# Mutating a nanobody against a Mamiellales peptidylprolyl isomerase

A proline in a surface loop marked the site addressed on the target, a peptidylprolyl isomerase from Mamiellales, or possibly one domain of it. The binder was a nanobody of 113 residues. All structures and changes in binding described here came from computation, not from measurement.

Target sequence: MTRRFGLKGGLAWLGALTFGVLSEQLKTRRETREAIENTEDVRREDLKTVELPSGVTYVEYTRGGGERVRKQYLCAAKLRARAVSAEEAEAYAYDTESAGREIVWSFGGKLGPPLCRGLEEGVAGMRQGGRRVVRVPARLAFGSDGADFPRGGKIDPDRDVEFDVTLTRVSVPPS

Starting nanobody: QVQLQESGGGLVQAGGSLRLSCAASGNISSDWAWGWYRQAPGKEREFVAAILWDGSTLYADSVKGRFTISRDNAKNTVYLQMNSLKPEDTAVYYCASGFDGYWGQGTQVTVSS

Predicted starting complex, target first:
Amino acid sequence: MTRRFGLKGGLAWLGALTFGVLSEQLKTRRETREAIENTEDVRREDLKTVELPSGVTYVEYTRGGGERVRKQYLCAAKLRARAVSAEEAEAYAYDTESAGREIVWSFGGKLGPPLCRGLEEGVAGMRQGGRRVVRVPARLAFGSDGADFPRGGKIDPDRDVEFDVTLTRVSVPPS
Amino acid sequence: QVQLQESGGGLVQAGGSLRLSCAASGNISSDWAWGWYRQAPGKEREFVAAILWDGSTLYADSVKGRFTISRDNAKNTVYLQMNSLKPEDTAVYYCASGFDGYWGQGTQVTVSS
Repeated sequence: MTRRFGLKGGLAWLGALTFGVLSEQLKTRRETREAIENTEDVRREDLKTVELPSGVTYVEYTRGGGERVRKQYLCAAKLRARAVSAEEAEAYAYDTESAGREIVWSFGGKLGPPLCRGLEEGVAGMRQGGRRVVRVPARLAFGSDGADFPRGGKIDPDRDVEFDVTLTRVSVPPS
Repeated sequence: QVQLQESGGGLVQAGGSLRLSCAASGNISSDWAWGWYRQAPGKEREFVAAILWDGSTLYADSVKGRFTISRDNAKNTVYLQMNSLKPEDTAVYYCASGFDGYWGQGTQVTVSS
């Protein structure tokens, strides 16, 4: 299986939007406005590392609003990824800002780099507008395969991965 | 707030079995993740087992084939069945649950040789 970025996830998202009705567009706009109104930055003294049952950890910098991400919801995010290093911060191997577009995917669907199981563990409790820095153990990141990204960035095999994720949109699937 | 309460710890001879339970109070979702960790005296807390939000399970290599994590969503409870216990399994076992990282207070497991 090629580890090329996101094409299947992007196509699924675009397909869902193509079949959306006007009422879903209005619902999405309302959900976005409510999330923005309820978004709040975490004060510096309140920043803390949260340890999840899976071994994923995160620090939350911005609390989002609206509904919590759930399976099959459509997500859009600003995302940066790099391998964790004990001595010094490594350069980001993947960055949506450099790509000029957000990453879009169906939550709980098929995943490929830069997305992984551990990132979804860290995102699962997020709400639209939230920002977290998520540290993912290698076994829940890219494991023994590592990852190669279209713009030349790379994460070597068996590395823990740090993700800086801002969840810019969360859309409830059409009923 | 969610509170976690562990039970089922105790003293057991090597080769024996124990079943740990962790019950959550409060309003929880069927897609919560659950996990078990353990900490022996003088050592760092280590991962034992987890059930992820999608129902898949993970195990530390040191416990694969001996321990089984399971959950009962109707009872808001996760279990750790520990078989073929060894003295090196002696530790305080902690339950973790949720998307915001709730933790129990721990239950002692002591495996005598």

Numbering is sequential along each chain and follows no antibody scheme. In the starting model, binder A33, Y37 and A96 gathered around the proline, target P53, while CDR2 reached toward target R117, E121 and L140. Each round introduced mutations into the template, the best design up to that point, and they were carried forward only where stated.

## Round 1: L52H

Binder L52, in CDR2, lay against target S54 and E121. The binder bearing L52H was predicted to engage the target far less tightly than the template, and no reliable pose was found. A rigid, polar imidazole probably fitted poorly in the space that leucine had filled.

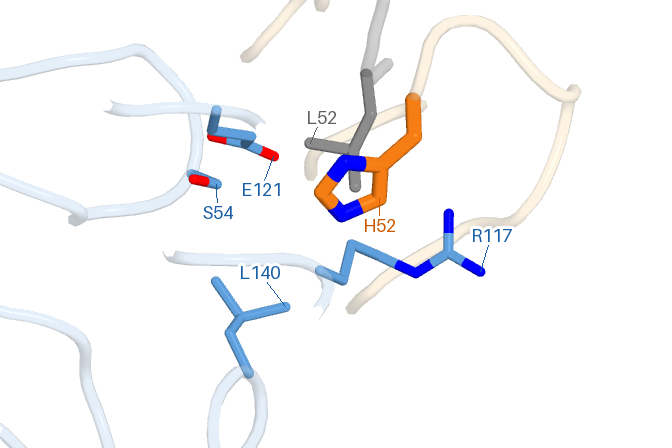
L52H is shown near target S54, R117, E121 and L140, with the old side chain in gray, the new one in orange and target residues in blue. In every panel, a dashed line is a polar contact in that particular model; the text follows the consensus of the predictions, so the two can differ.

## Round 2: A33G

The methyl group of A33, in CDR1, rested on target P53. Once A33G was made, the predicted interaction was preserved at about the template's level, so alanine was retained. Glycine only grazed the proline, which suggested that the methyl contact contributed little by itself.

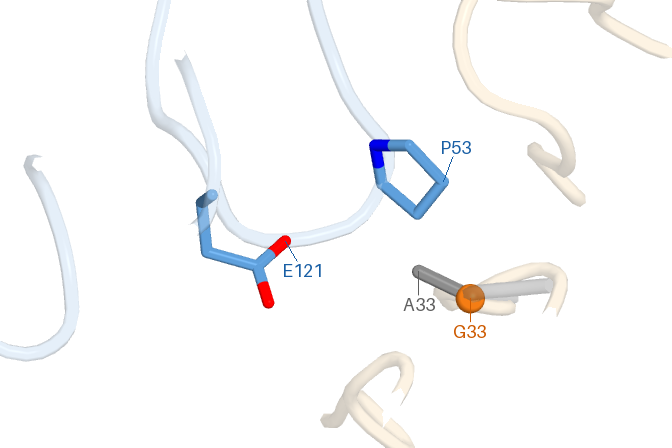
A33G is shown with target P53 and E121.

## Round 3: F99Y

F99, in CDR3, packed against target R68, A124 and G125, and its backbone was hydrogen-bonded to target Y58. In comparison to the template, the binder carrying F99Y showed a predicted gain in affinity and became the new template. Y99 kept the backbone bond and the contact with A124. A hydroxyl may suit this partly polar surface, but no new contact accounted for the gain.

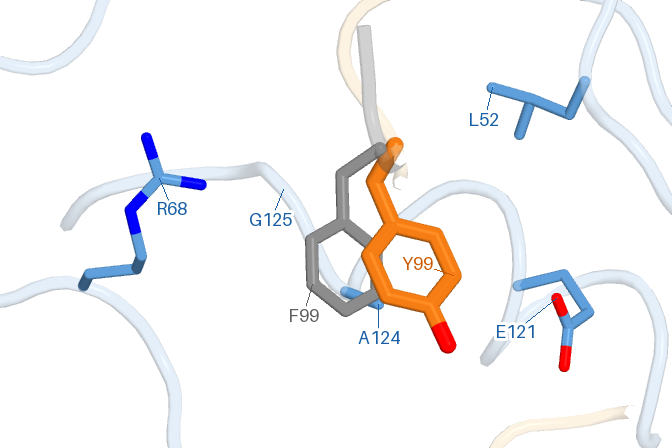
F99Y is shown among target L52, R68, E121, A124 and G125.

## Round 4: W34M

W34, in CDR1, had only marginal contact with target P53. The binder bearing W34M was predicted to bind far less tightly than the template. M34 was equally peripheral, but the interface shifted around it. Binder A33 left P53, and Y99 lost its backbone bond to target Y58. Binder W32 and A50 now met target A124 and P53, respectively, and binder D100 paired with target R132. The tryptophan may therefore have acted indirectly, by supporting the binding loops.

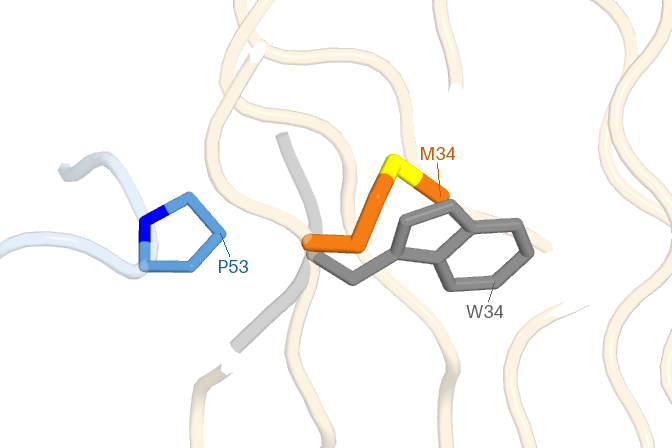
W34M is shown beside target P53.

## Round 5: L58I

Binder L58, in CDR2, made a hydrophobic contact with target L140. With L58I in place, the modelled interaction was essentially preserved, and the template kept its leucine. I58 touched both L140 and target R139. This patch apparently accepted either branching pattern of an aliphatic side chain.

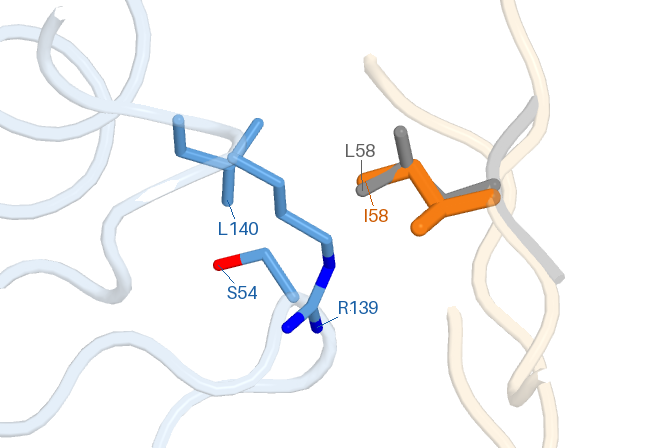
L58I is shown with target S54, R139 and L140.

## Round 6: G35F, D54E and A96L

G35 in CDR1 lay at the edge of contact with target P53, A96 in CDR3 packed against that proline, and D54 in CDR2 formed a salt bridge with target R117. Relative to the template, the binder carrying G35F, D54E and A96L showed a large predicted loss of affinity. It could not be placed with confidence. Crowding of the proline by larger side chains was a plausible cause, although the mutations could not be judged separately.

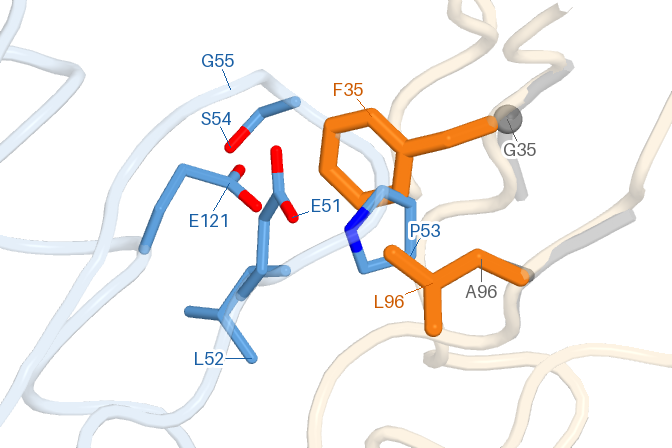
G35F and A96L are overlaid on the earlier pose, near target E51, L52, P53, S54 and G55.

## Round 7: G35A

G35A alone added a methyl group where glycine had just brushed target P53. This binder was predicted to engage the target far less tightly than the template and had no dependable pose. Since so small an addition sufficed, the position probably either lacked room for a side chain or required a backbone shape favored by glycine.

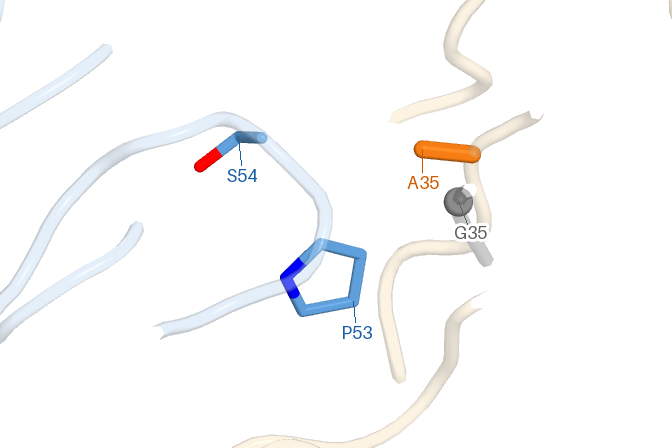
G35A is shown next to target P53 and S54.

## Round 8: D100L

In the template, D100 of CDR3 formed a salt bridge with target R68. Once D100L was made, the predicted interaction was severely undermined, and the complex was no longer well defined. Leucine could not pair with arginine, so the lost charge was a likely cause, though a change in loop shape was also possible.

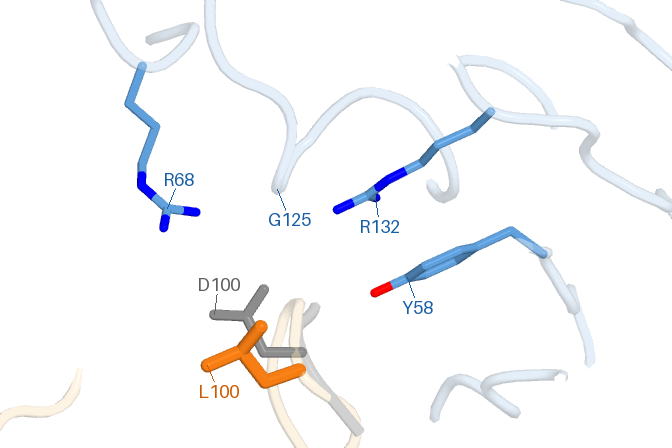
D100L is overlaid on the earlier pose, with target Y58, R68, G125 and R132.

## Round 9: Y99F, D100N and G101D

Y99F, D100N and G101D altered consecutive CDR3 residues. Y99 had contacted target Y58 and A124, D100 had paired with target R68, and G101 had skimmed target V50, E51 and L52. Compared with the template, the variant showed a large loss of computed affinity, with no convincing pose. It undid the favorable mutation of round 3, neutralized position 100 and may have brought an acid close to target E51. Any of these could have contributed.

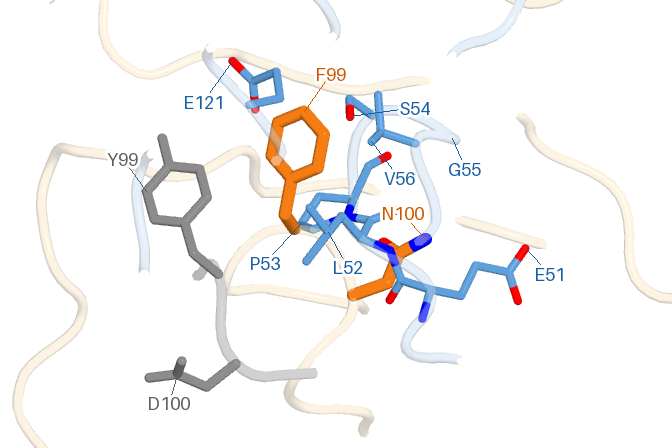
Y99F and D100N are overlaid on the earlier pose, with target residues including E51, L52, P53 and E121.

## Round 10: G98A

G98, in CDR3, was in slight contact with target L52 and P53. The binder bearing G98A was expected to bind far less tightly than the template, and its placement was uncertain. As at position 35, glycine probably allowed a close approach to the proline loop, or a backbone conformation, that alanine hindered.

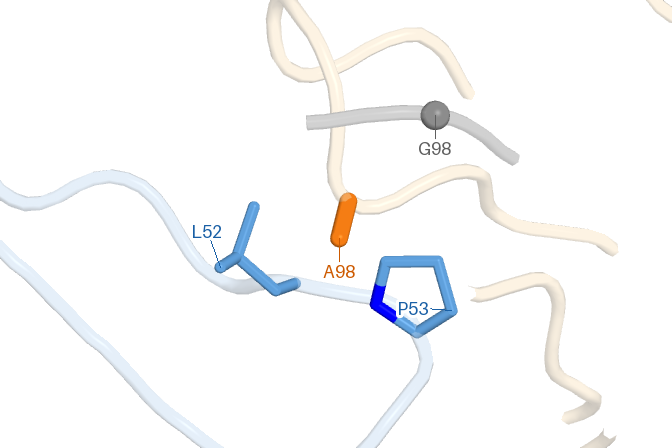
G98A is overlaid on the earlier pose, beside target L52 and P53.

## Round 11: G35N, L58I and G98K

G35N and G98K replaced the glycines bordering target P53, while L58I changed the residue resting on target L140. Once these mutations were made, the modelled interaction was greatly weakened, and no credible pose emerged. L58I had been neutral alone, whereas neither glycine had tolerated alanine, so the glycine replacements were the likelier cause.

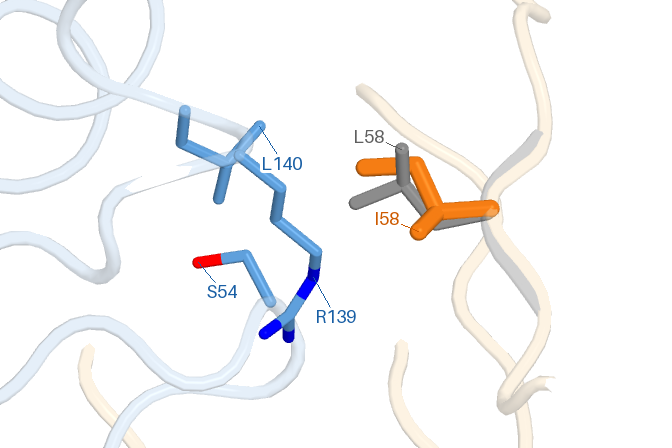
L58I is overlaid on the earlier pose, near target S54, R139 and L140.

## Round 12: S29D, W34M and W53I

In CDR1, S29 had no persistent contact with the target and W34 only grazed target P53. In CDR2, W53 lay against target K71 and G108. In comparison to the template, the binder carrying S29D, W34M and W53I showed a predicted gain in affinity and became the template, with all three mutations.

D29 formed a salt bridge with target R70, and M34 stayed peripheral. I53 packed against target E121, with backbone hydrogen bonds to K71 and E121, while binder Y99 regained contact with target R68. An added acid may have suited the basic patch, and a smaller residue at position 53 may have let CDR2 sit closer. This round did not separate their contributions.

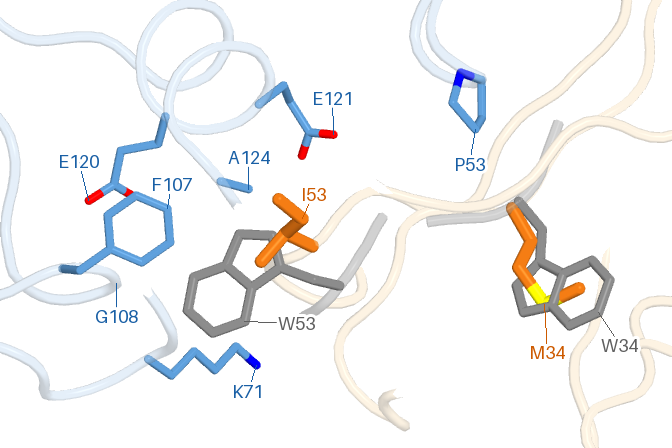
W53I and W34M are shown with target residues including P53, K71, F107, E120 and E121.

## Round 13: D29I, G35A and D54E

D29I and D54E changed the partners of target R70 and R117, respectively, and G35A changed the glycine near target P53. The binder bearing them was predicted to engage the target far less tightly than the template and gave no trustworthy pose. G35A had produced a similar result alone and may have been sufficient, leaving the effects of the other mutations unresolved.

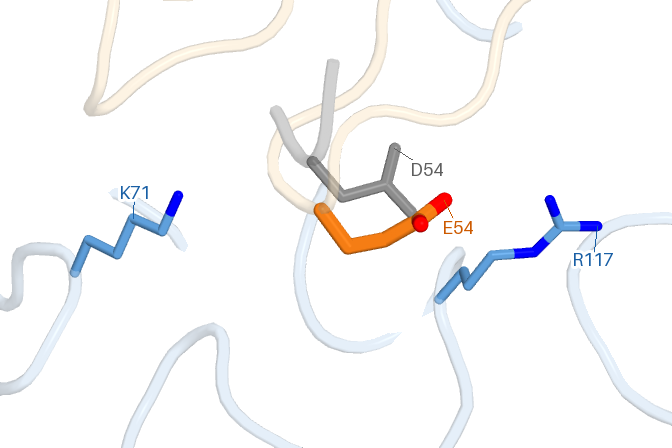
D54E is shown with target K71 and R117.

## Round 14: D100K

D100K reversed the charge of the CDR3 residue paired with target R68. Once it was made, the predicted interaction was strongly undermined. The salt bridge was gone, and K100 made only glancing contact with target V50 and Y58. Together with D100L, this suggested that an acid was preferred beside the target's arginines.

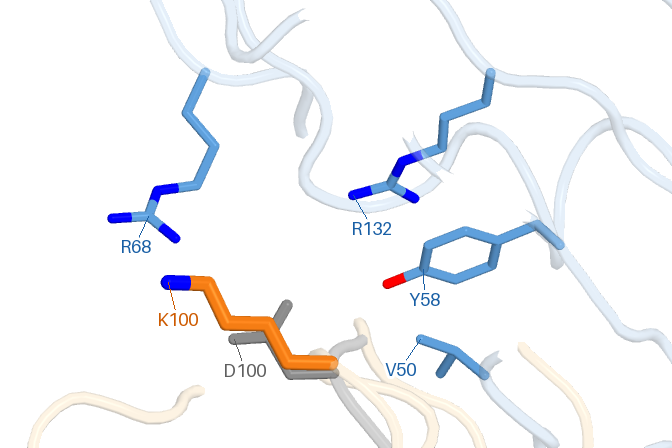
D100K is shown among target V50, Y58, R68 and R132.

## Round 15: Y99R

In this template, Y99 packed against target R68 and G125. The binder carrying Y99R showed a loss of predicted affinity relative to the template. R99 lay close to the like charge of R68, and binder D31 gained a contact with target R70. Repulsion and the loss of the aromatic ring probably outweighed that addition.

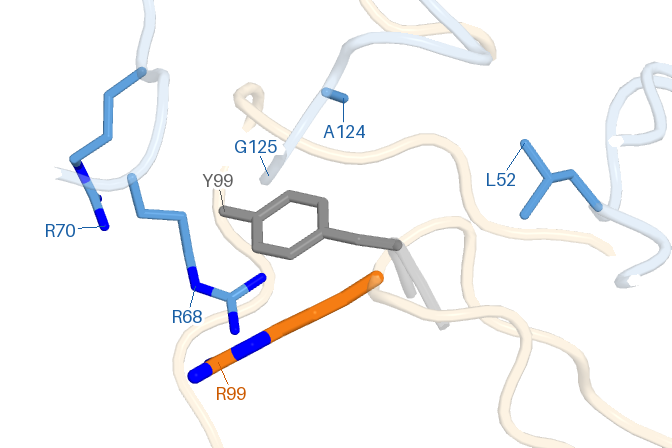
Y99R is shown with target L52, R68, R70, A124 and G125.

## Round 16: D54K, L58N and G98Y

Before D54K, L58N and G98Y were introduced, binder D54 paired with target R117, L58 rested on target L140, and G98 bordered target L52 and P53. The variant was predicted to bind far less tightly than the template and had no reliable placement. Each mutation was a possible liability: a positive charge facing arginine, a polar group facing leucine, and a large ring where even alanine had been unfavorable.

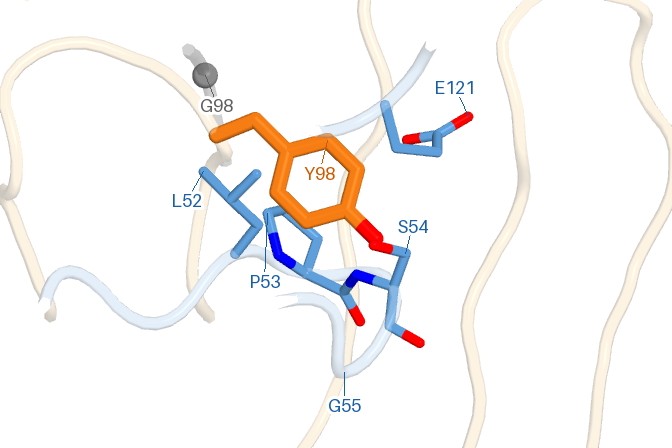
G98Y is overlaid on the earlier pose, near target L52, P53, S54, G55 and E121.

## Round 17: D54E

D54E alone lengthened the acid paired with target R117 by one methylene group. With this mutation, the computed interaction was weaker than the template's. E54 still touched R117 but formed no salt bridge. Binder S56 lost its hydrogen bond to R117, and binder I53 lost its backbone bond to target K71. The shorter aspartate evidently suited the geometry of this network, which charge alone did not maintain.

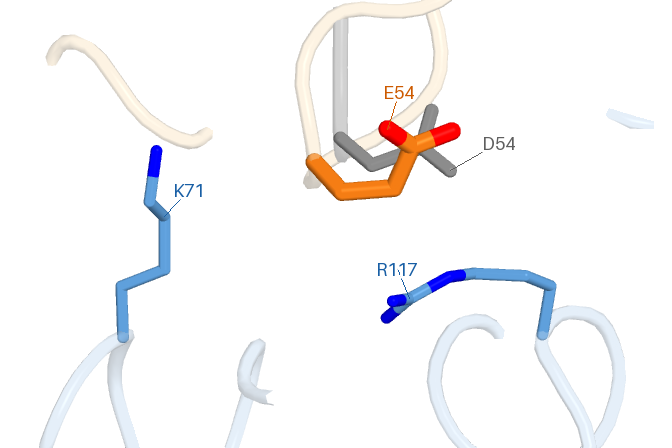
D54E is shown alongside target K71 and R117.

## Round 18: M34W

M34W restored the original tryptophan where methionine had only brushed target P53. In comparison to the template, this binder showed a predicted gain in affinity and was adopted. W34 itself remained peripheral. However, binder Y37 moved its hydrogen bond from the backbone of target L52 to that of P53, and binder I53 gained contact with target E120. As in round 4, tryptophan appeared to help indirectly. The gain in round 12 was thus attributable to S29D, W53I or both, in spite of W34M.

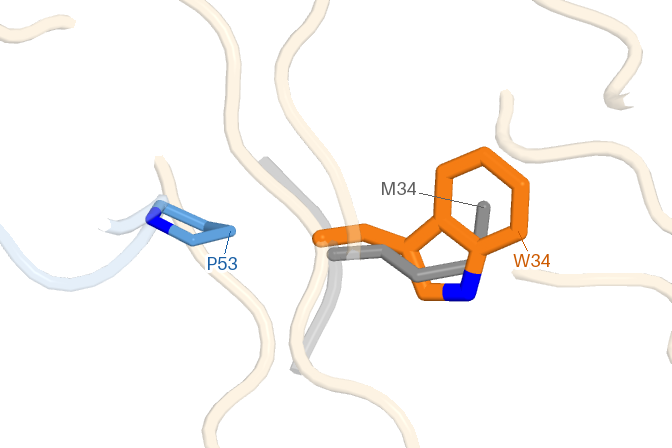
M34W is shown beside target P53.

## The final design and the preferences of the site

The best design overall was that of round 18, which differed from the start by S29D, W53I and F99Y. It was predicted to bind far better than the starting nanobody, and its interface was modelled with confidence.

Final nanobody: QVQLQESGGGLVQAGGSLRLSCAASGNIDSDWAWGWYRQAPGKEREFVAAILIDGSTLYADSVKGRFTISRDNAKNTVYLQMNSLKPEDTAVYYCASGYDGYWGQGTQVTVSS

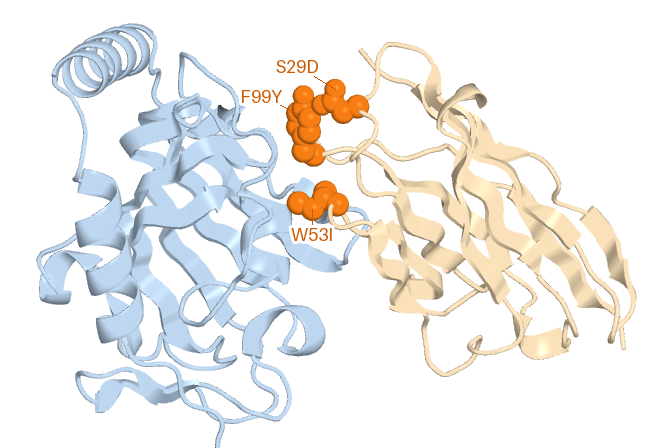
The whole final complex is shown with the target in pale blue, the binder in pale orange and the side chains that differ from the start as orange spheres.

The predictions favored a close fit around target P53. Binder A33, Y37 and A96 packed against it, and framework residues R45 and W103 held target E51 nearby. Positions 35 and 98 favored glycine, and position 34 favored tryptophan over methionine, although all made little direct contact. Position 33 accepted alanine or glycine.

In CDR2, the models favored leucine over histidine at position 52, against target S54 and E121, and aspartate at 54, which held target R117 together with binder S56. Leucine or isoleucine at 58 suited target L140. Binder I53 fitted against target F107, E120 and E121, although its benefit was never separated from that of D29.

Around target R68, the predictions favored an aromatic residue at position 99, preferably tyrosine, with acids nearby. Binder D29 paired with R68 in the final model. Aspartate at 100 was preferred to leucine or lysine, although its earlier salt bridge was not among the final contacts. The changes to avoid, on these predictions, were side chains at positions 35 and 98, positive charges facing the target's arginines, and a longer acid at position 54.